Redesigning a minibinder for a bacterial DUF2132 protein

A tryptophan on one of the target's helices is the landmark of this site, with a proline-containing loop and several basic side chains nearby. The target is a bacterial DUF2132 domain-containing protein, and the binder is a 92-residue minibinder. Every structure and outcome here comes from computation, and no affinity has been measured.

Target sequence: MYNQDPQHGITLEKMLTDLVDHFGWEELARRIPIKCFSNDPSIKSSLTFLRRTPWARAQVEQLDARMRR

Starting binder: SEEEKEREEILKDIIDNLEDIKKELKKAKAKGDLERVRAILPFVVSLYNQFKKEIAKKFPGLSKKNKELAREVIKLLKEIIKEAKEILEKNQ

Predicted complex (target, then binder):
């Protein structure tokens, strides 16, 4: 399976969208307390931050993995 | 360079976020809000482990300014983890 980035076939956008759909912004911000999830959150603004910020992306990936259990 | 400026902005964003988390932890301690502390601790521990790995690879090539910012990130992470663990140990 190929993908658009090093996340091995799952786009960051899909992971974030699924997390927001599952938790909502408020609960997502409780679990990953970064400003883009609490201050006027949106998929677009959050993706912009996450794409340039590997440490935050890893936190999203870990939460996504836990959600899929 | 532009690469160094981008790194600087990211490091400053992390520091700003950690300062906010530190404030939230102090509020949670004062209120006895252990659920907030339990949510903060795993995030900061995971971030600490991740940041250590990434910074170890990049540290020799960082500017002096960015090395100082990276050290500040580590200091804040350690402080928050220590305090969160102490709160949970005292108020189980």
């Amino acid at each position: 399976m190929y993908n658009q980035d090093p996340q091995h076939g799952i786009t960051l956008e899909k992971m974030l969208t699924d997390l927001v759909d599952h938790f909502g912004w408020e609960e997502l911000a409780r679990r990953i307390p970064i400003k883009c999830f609490s201050n006027d959150p949106s998929i677009k603004s959050s993706l912009t931050f996450l794409r340039r910020t590997p440490w935050a992306r890893a936190q999203v990936e870990q939460l996504d993995a836990r959600m899929r259990r | 360079s532009e690469e160094e400026k981008e790194r600087e902005e990211i490091l400053k964003d992390i520091i700003d976020n950690l300062e906010d988390i530190k404030k939230e932890l102090k509020k949670a301690k004062a209120k006895g809000d252990l659920e907030r502390v339990r949510a903060i601790l795993p995030f900061v521990v995971s971030l600490y482990n991740q940041f250590k790995k990434e910074i170890a690879k990049k540290f020799p090539g960082l500017s002096k300014k960015n090395k100082e910012l990276a050290r500040e990130v580590i200091k804040l992470l350690k402080e928050i983890i220590k305090e969160a663990k102490e709160i949970l140990e005292k108020n189980q």

At the start, the binder's first helix sets I14 against target W55, I21 against target P33, and N17 against target I34. Its D13 forms a salt bridge with target R52, while D16 and D20 pair with target K35. From the binder's second helix, L47 and Q50 rest on W55, F43 meets target I32, P33 and Q59, and S46 hydrogen-bonds to target Q59 and Q62. Edits always refer to the binder, and each variant is compared with the baseline, the best design up to that point.

1. E6L/F43V/Q50N seems, by prediction, to diminish affinity. The model cannot place this variant reliably, so its contacts are unknown. Valine offers much less surface than F43 to target I32, P33 and Q59, and asparagine has less reach than Q50 toward target W55. Either could matter, as could the charge lost at position 6.

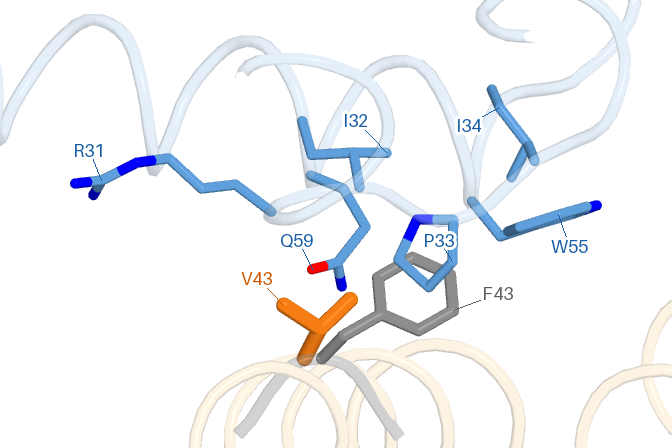
F43V, overlaid on the baseline pose near target I32, P33 and Q59, with the old side chain gray, the new one orange and target residues blue. Each close-up shows one of several predicted models, with close polar atoms joined by dashes; the description keeps to bonds found in a majority of the models.

2. The computed verdict on E6D/I14K/S46R is reduced binding, and no dependable pose emerges. Lysine puts a charge where I14 lay against target W55, while arginine replaces the small serine that bonded to target Q59 and Q62. Both are plausible liabilities on a site already rich in positive charge.

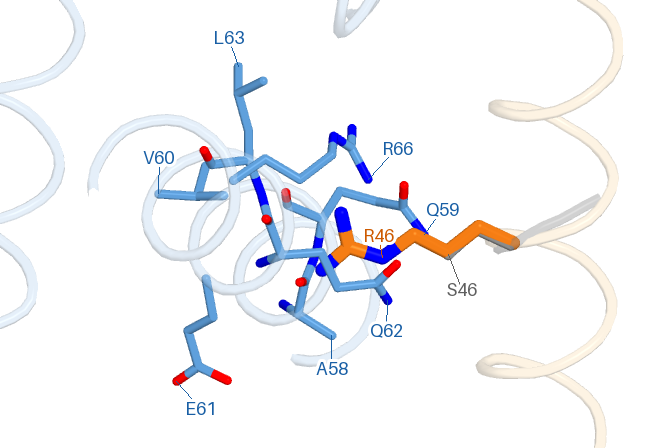
S46R, overlaid on the baseline pose near target Q59, Q62 and R66.

3. Variant N17H/I21V is classified as affinity-reducing in the prediction. Both edits face the target loop, where N17 bonded to the K35 backbone and I21 touched P33. The resulting complex is too uncertain to show which contact suffers.

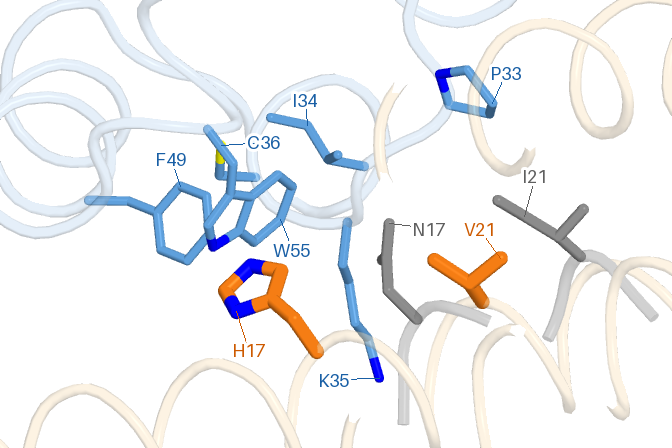
N17H and I21V beside target P33, I34 and K35.

4. Once N17W/S46Y is made, the binder is expected to grip the target more loosely than the baseline does. Two small hydrogen-bonding residues become large aromatics, which may crowd the target's loop and its Q59 and Q62. With no trustworthy pose, that remains an inference.

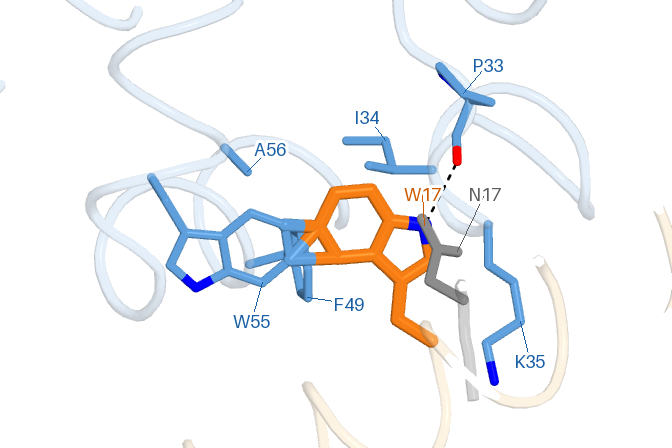
N17W near target I34, K35 and W55.

5. With R36H in place, the modelled target is engaged about as well as by the baseline. Binder R36 had no stable partner, and histidine only grazes target R30. Elsewhere, binder N17 gains contact with target W55 as Q50 loses it. The edit is not kept.

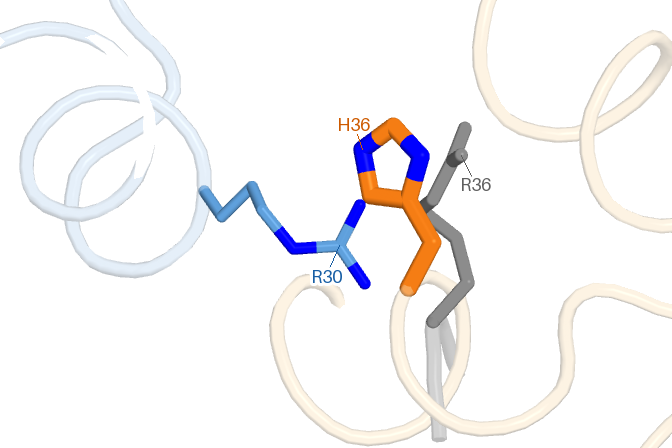
R36H next to target R30.

6. R36Y seems to diminish predicted affinity, and the binder's placement becomes uncertain. Since histidine was tolerated here, losing arginine is unlikely to be the cause. Tyrosine itself may fit poorly, although no contact shows why.

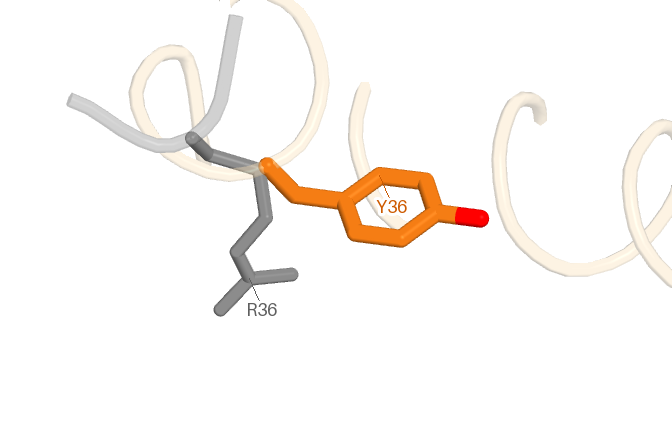
R36Y, with no target residue close enough to draw.

7. For F43W/Q50N, the computed verdict is reduced binding, again without a reliable pose. Tryptophan may be too bulky for the space F43 occupies between the target's loop and Q59. However, both variants that change F43 so far also carry Q50N, so the shortened glutamine could be responsible instead.

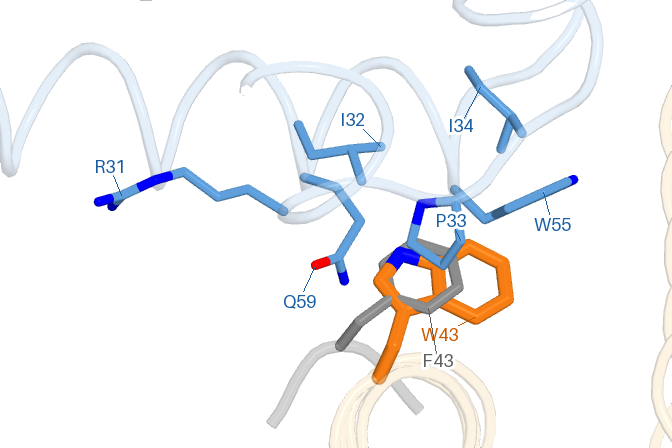
F43W near target I32, P33 and Q59.

8. D16N/L47F falls in the affinity-reducing class by prediction. Asparagine removes the charge that paired with target K35, and phenylalanine puts a rigid ring where leucine met target W55. The model settles on no clear arrangement, and the two effects cannot be separated.

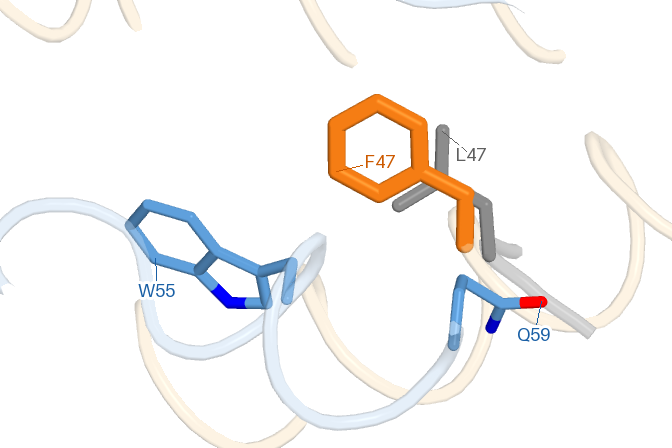
L47F beside target W55 and Q59.

9. Once I10V/N17G/S46R is made, the predicted grip is looser than the baseline's, with no credible pose. Binder I10 only brushed the target, but glycine removes the N17 side chain from the target loop and tends to destabilize helices. S46R also appears in a second weaker variant, though never alone. The starting design remains the baseline.

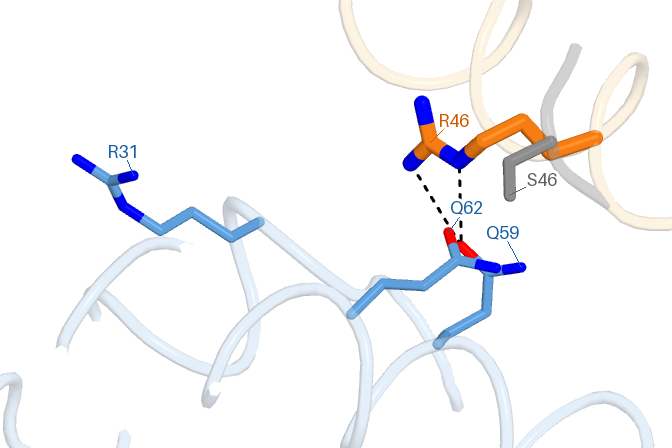
S46R near target R31, Q59 and Q62.

10. With R36H/A39F in place, the target is predicted to be engaged better than by the baseline. Binder A39 scarcely reached target R30, whereas F39 lies against R30 and R31. Binder H36 also rests on R30, and binder D33 gains a salt bridge to it. Arginine offers a flat charged group and a hydrocarbon stem, both good partners for rings. Because R36H alone was neutral, A39F probably supplies the gain, perhaps with help from the histidine. Both edits enter the baseline.

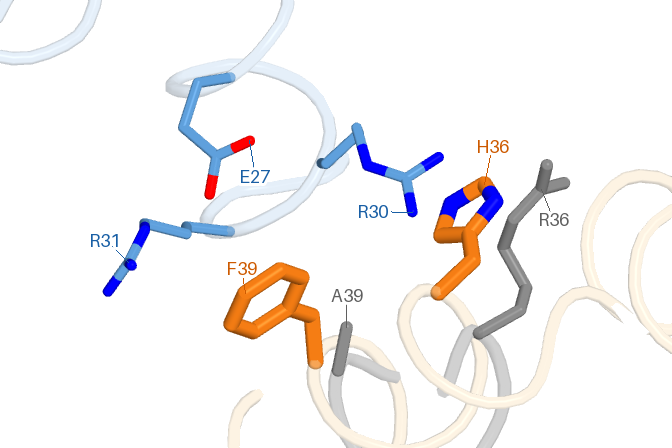
A39F and R36H facing target E27, R30 and R31.

11. I21V seems to enhance affinity in the model and is carried forward. Valine keeps the contact with target P33, while binder F43 gains a backbone hydrogen bond to target Q59. Binder D20 loses its close packing with target K35. The smaller side chain may let the helices settle differently against the target. This edit was part of the weaker variant 3, so its partners or its background evidently matter.

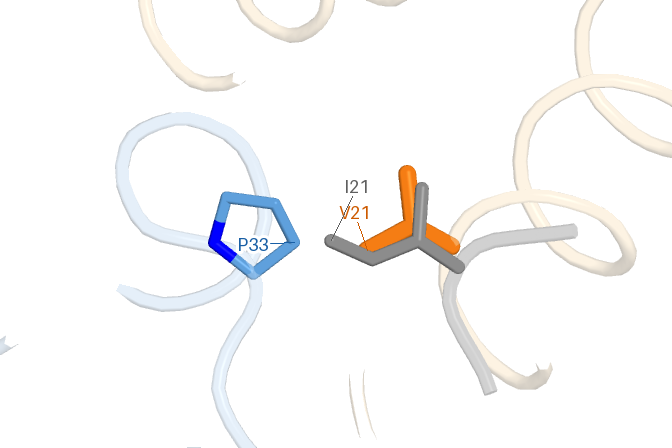
I21V against target P33.

12. The computed verdict on I10G/N17H is improved binding. Like the asparagine before it, H17 bonds to the target P33 backbone and touches I34 and W55, but its ring also lies on P33 itself. Position 10 has no lasting contact before or after. The pose shifts: binder F39 and F43 reach target L63, and F43 adds Q62. In exchange, F39 leaves target R30, F43 leaves I32, and the D16 bridge to K35 breaks. Histidine may suit this spot by combining a flat surface with hydrogen bonding, but G10 could contribute, and N17H also appeared in variant 3. Both edits are kept.

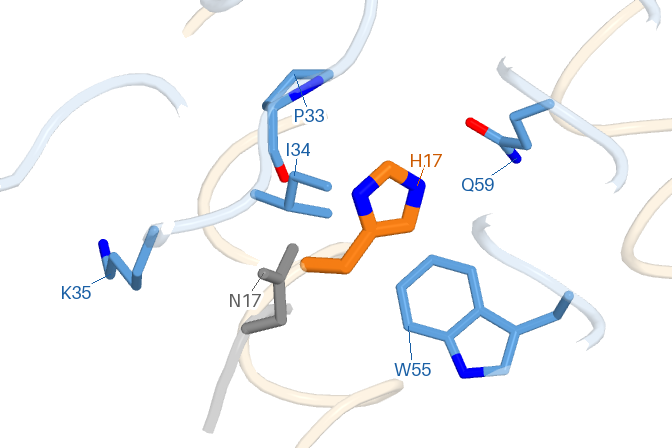
N17H among target P33, I34 and W55.

13. V21I/H36Y is classified as strongly affinity-reducing by the model. Isoleucine still touches target P33. Binder H36 hydrogen-bonded to target R30 and lay against R30 and R31, whereas tyrosine retains only the packing with R30. Variants 6 and 11 suggest that each edit carries a cost.

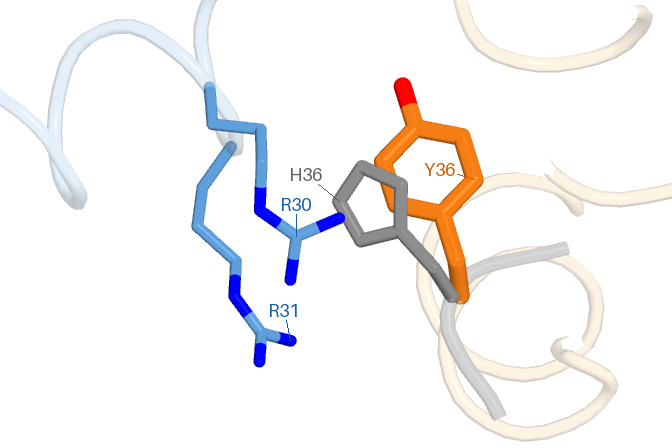
H36Y beside target R30 and R31.

14. Once E24K/L47M is made, the binder is expected to hold the target far more loosely than the baseline does. Binder E24 lay against target R30, while K24 bonds to target S38 instead. Methionine still touches target W55. The pose shifts, and H17 gives up target P33 and I34 for target F49, a loss that a restored D16 bridge to K35 does not offset. Repulsion between the new lysine and R30 is a plausible cause, though L47M is not excluded.

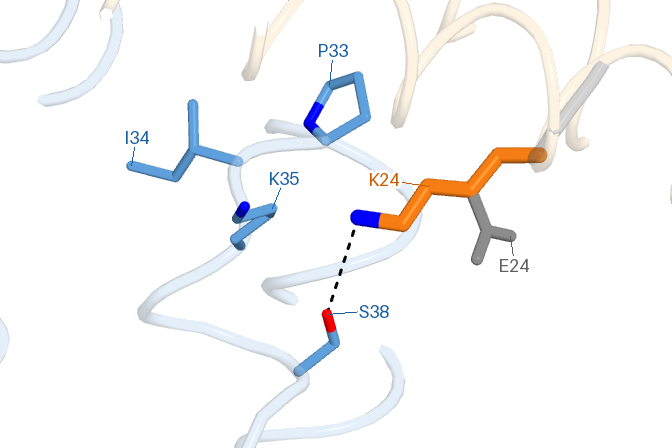
E24K near target P33, K35 and S38, with the previous binder overlaid on the new pose.

15. With I14V/V21S/F43S in place, modelled engagement is far worse than the baseline's. V14 still reaches target W55, but S21 hardly meets target P33. Binder F43 covered target Q59, Q62 and L63, whereas serine has only a backbone hydrogen bond to Q59. All three edits remove nonpolar surface, which probably explains the large drop.

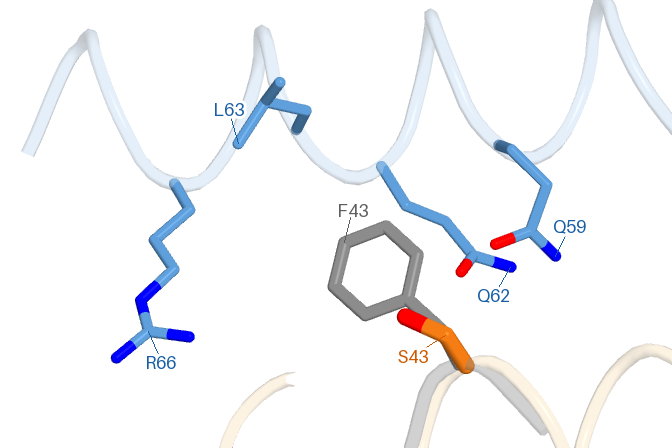
F43S opposite target Q59, Q62 and L63.

16. D13S/N49A/K52L seems to enhance predicted affinity. Binder D13 sat against target F49, a poor partner for a negative charge, while S13 hydrogen-bonds to target W55. The salt bridge from binder D16 to target K35 returns. Binder positions 49 and 52 make no consistent target contact, so serine is the most visible explanation, although alanine and leucine may stabilize their helix. All three join the baseline.

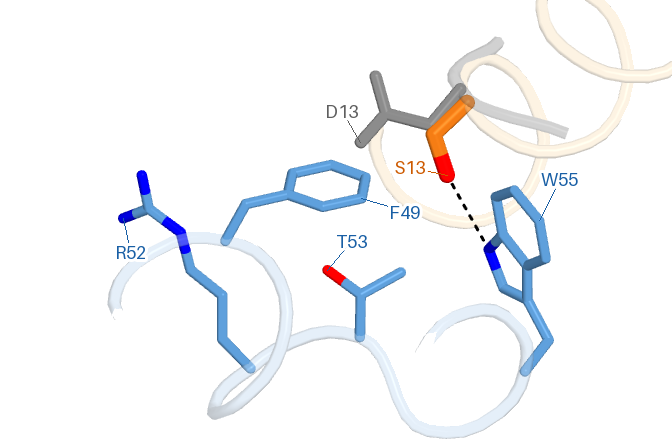
D13S near target F49, R52 and W55.

17. On I40L/K57R, the computed verdict is improved binding, and both edits are retained. L40 just reaches target R30 and R31, which I40 did not reliably touch, and position 57 has no stable target contact with either side chain. So small a change at the interface does not explain the gain.

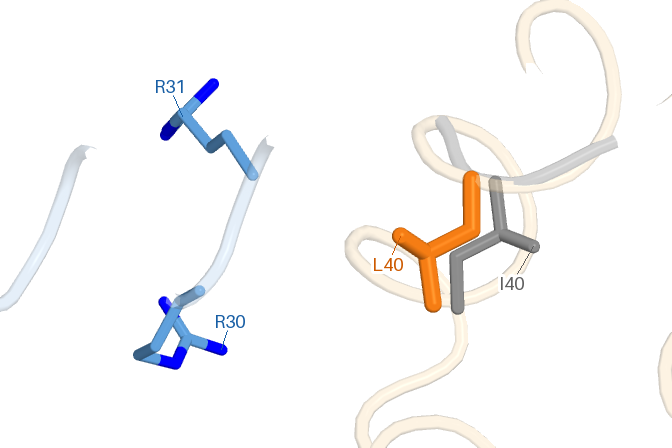
I40L near target R30 and R31.

18. D20E/E24V is classed as strongly affinity-reducing in the prediction. Binder D20 formed a salt bridge with target K35, but the longer glutamate merely skims K35 and P33, and the D16 bridge disappears too. V24 keeps the contact E24 had with target P33 but loses R30. The length and placement of the acids therefore seem to matter, although neither edit is isolated. The baseline stands.

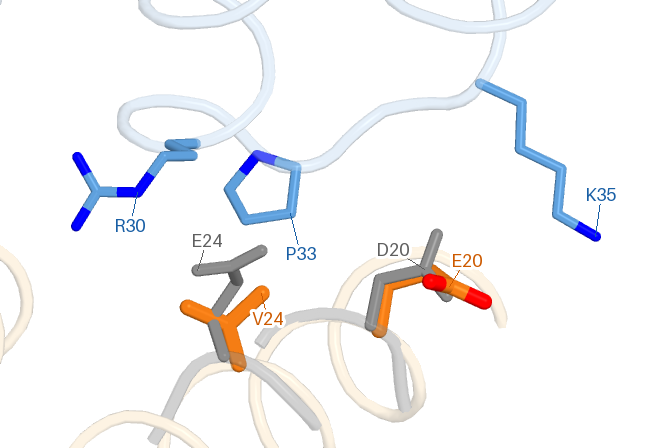
E24V and D20E beside target R30, P33 and K35.

The best design overall is variant 17, which carries I10G/D13S/N17H/I21V/R36H/A39F/I40L/N49A/K52L/K57R. It is predicted to bind far better than the starting design, with a confidently modelled interface.

Final binder: SEEEKEREEGLKSIIDHLEDVKKELKKAKAKGDLEHVRFLLPFVVSLYAQFLKEIARKFPGLSKKNKELAREVIKLLKEIIKEAKEILEKNQ

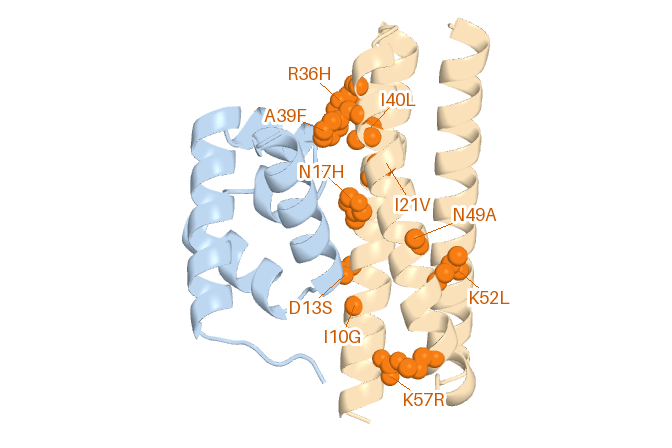
The whole final complex, with the target pale blue, the binder pale orange and side chains that differ from the start as orange spheres.

Around target W55, the predictions favor aliphatic side chains at binder positions 14 and 47 and a small hydrogen-bonding residue at 13. At target P33, they favor valine at 21 and histidine at 17, a pair that appears in improved designs only after H36 and F39 are present. On the second helix, the favored residues are phenylalanine at 39 against target R31, L63 and R66, phenylalanine at 43 against Q59, Q62 and L63, and serine at 46 bonding to Q62. The target's basic residues are best met by aspartates at 16 and 20 for K35, and by E24, D33 and H36 for R30.

The predictions argue against tyrosine at 36. More tentatively, since these edits came in combinations, they disfavor replacing F43, putting bulky residues at 46, adding positive charge at 14 or 24, making 21 polar, and neutralizing or lengthening the acids that face the target's basic side chains.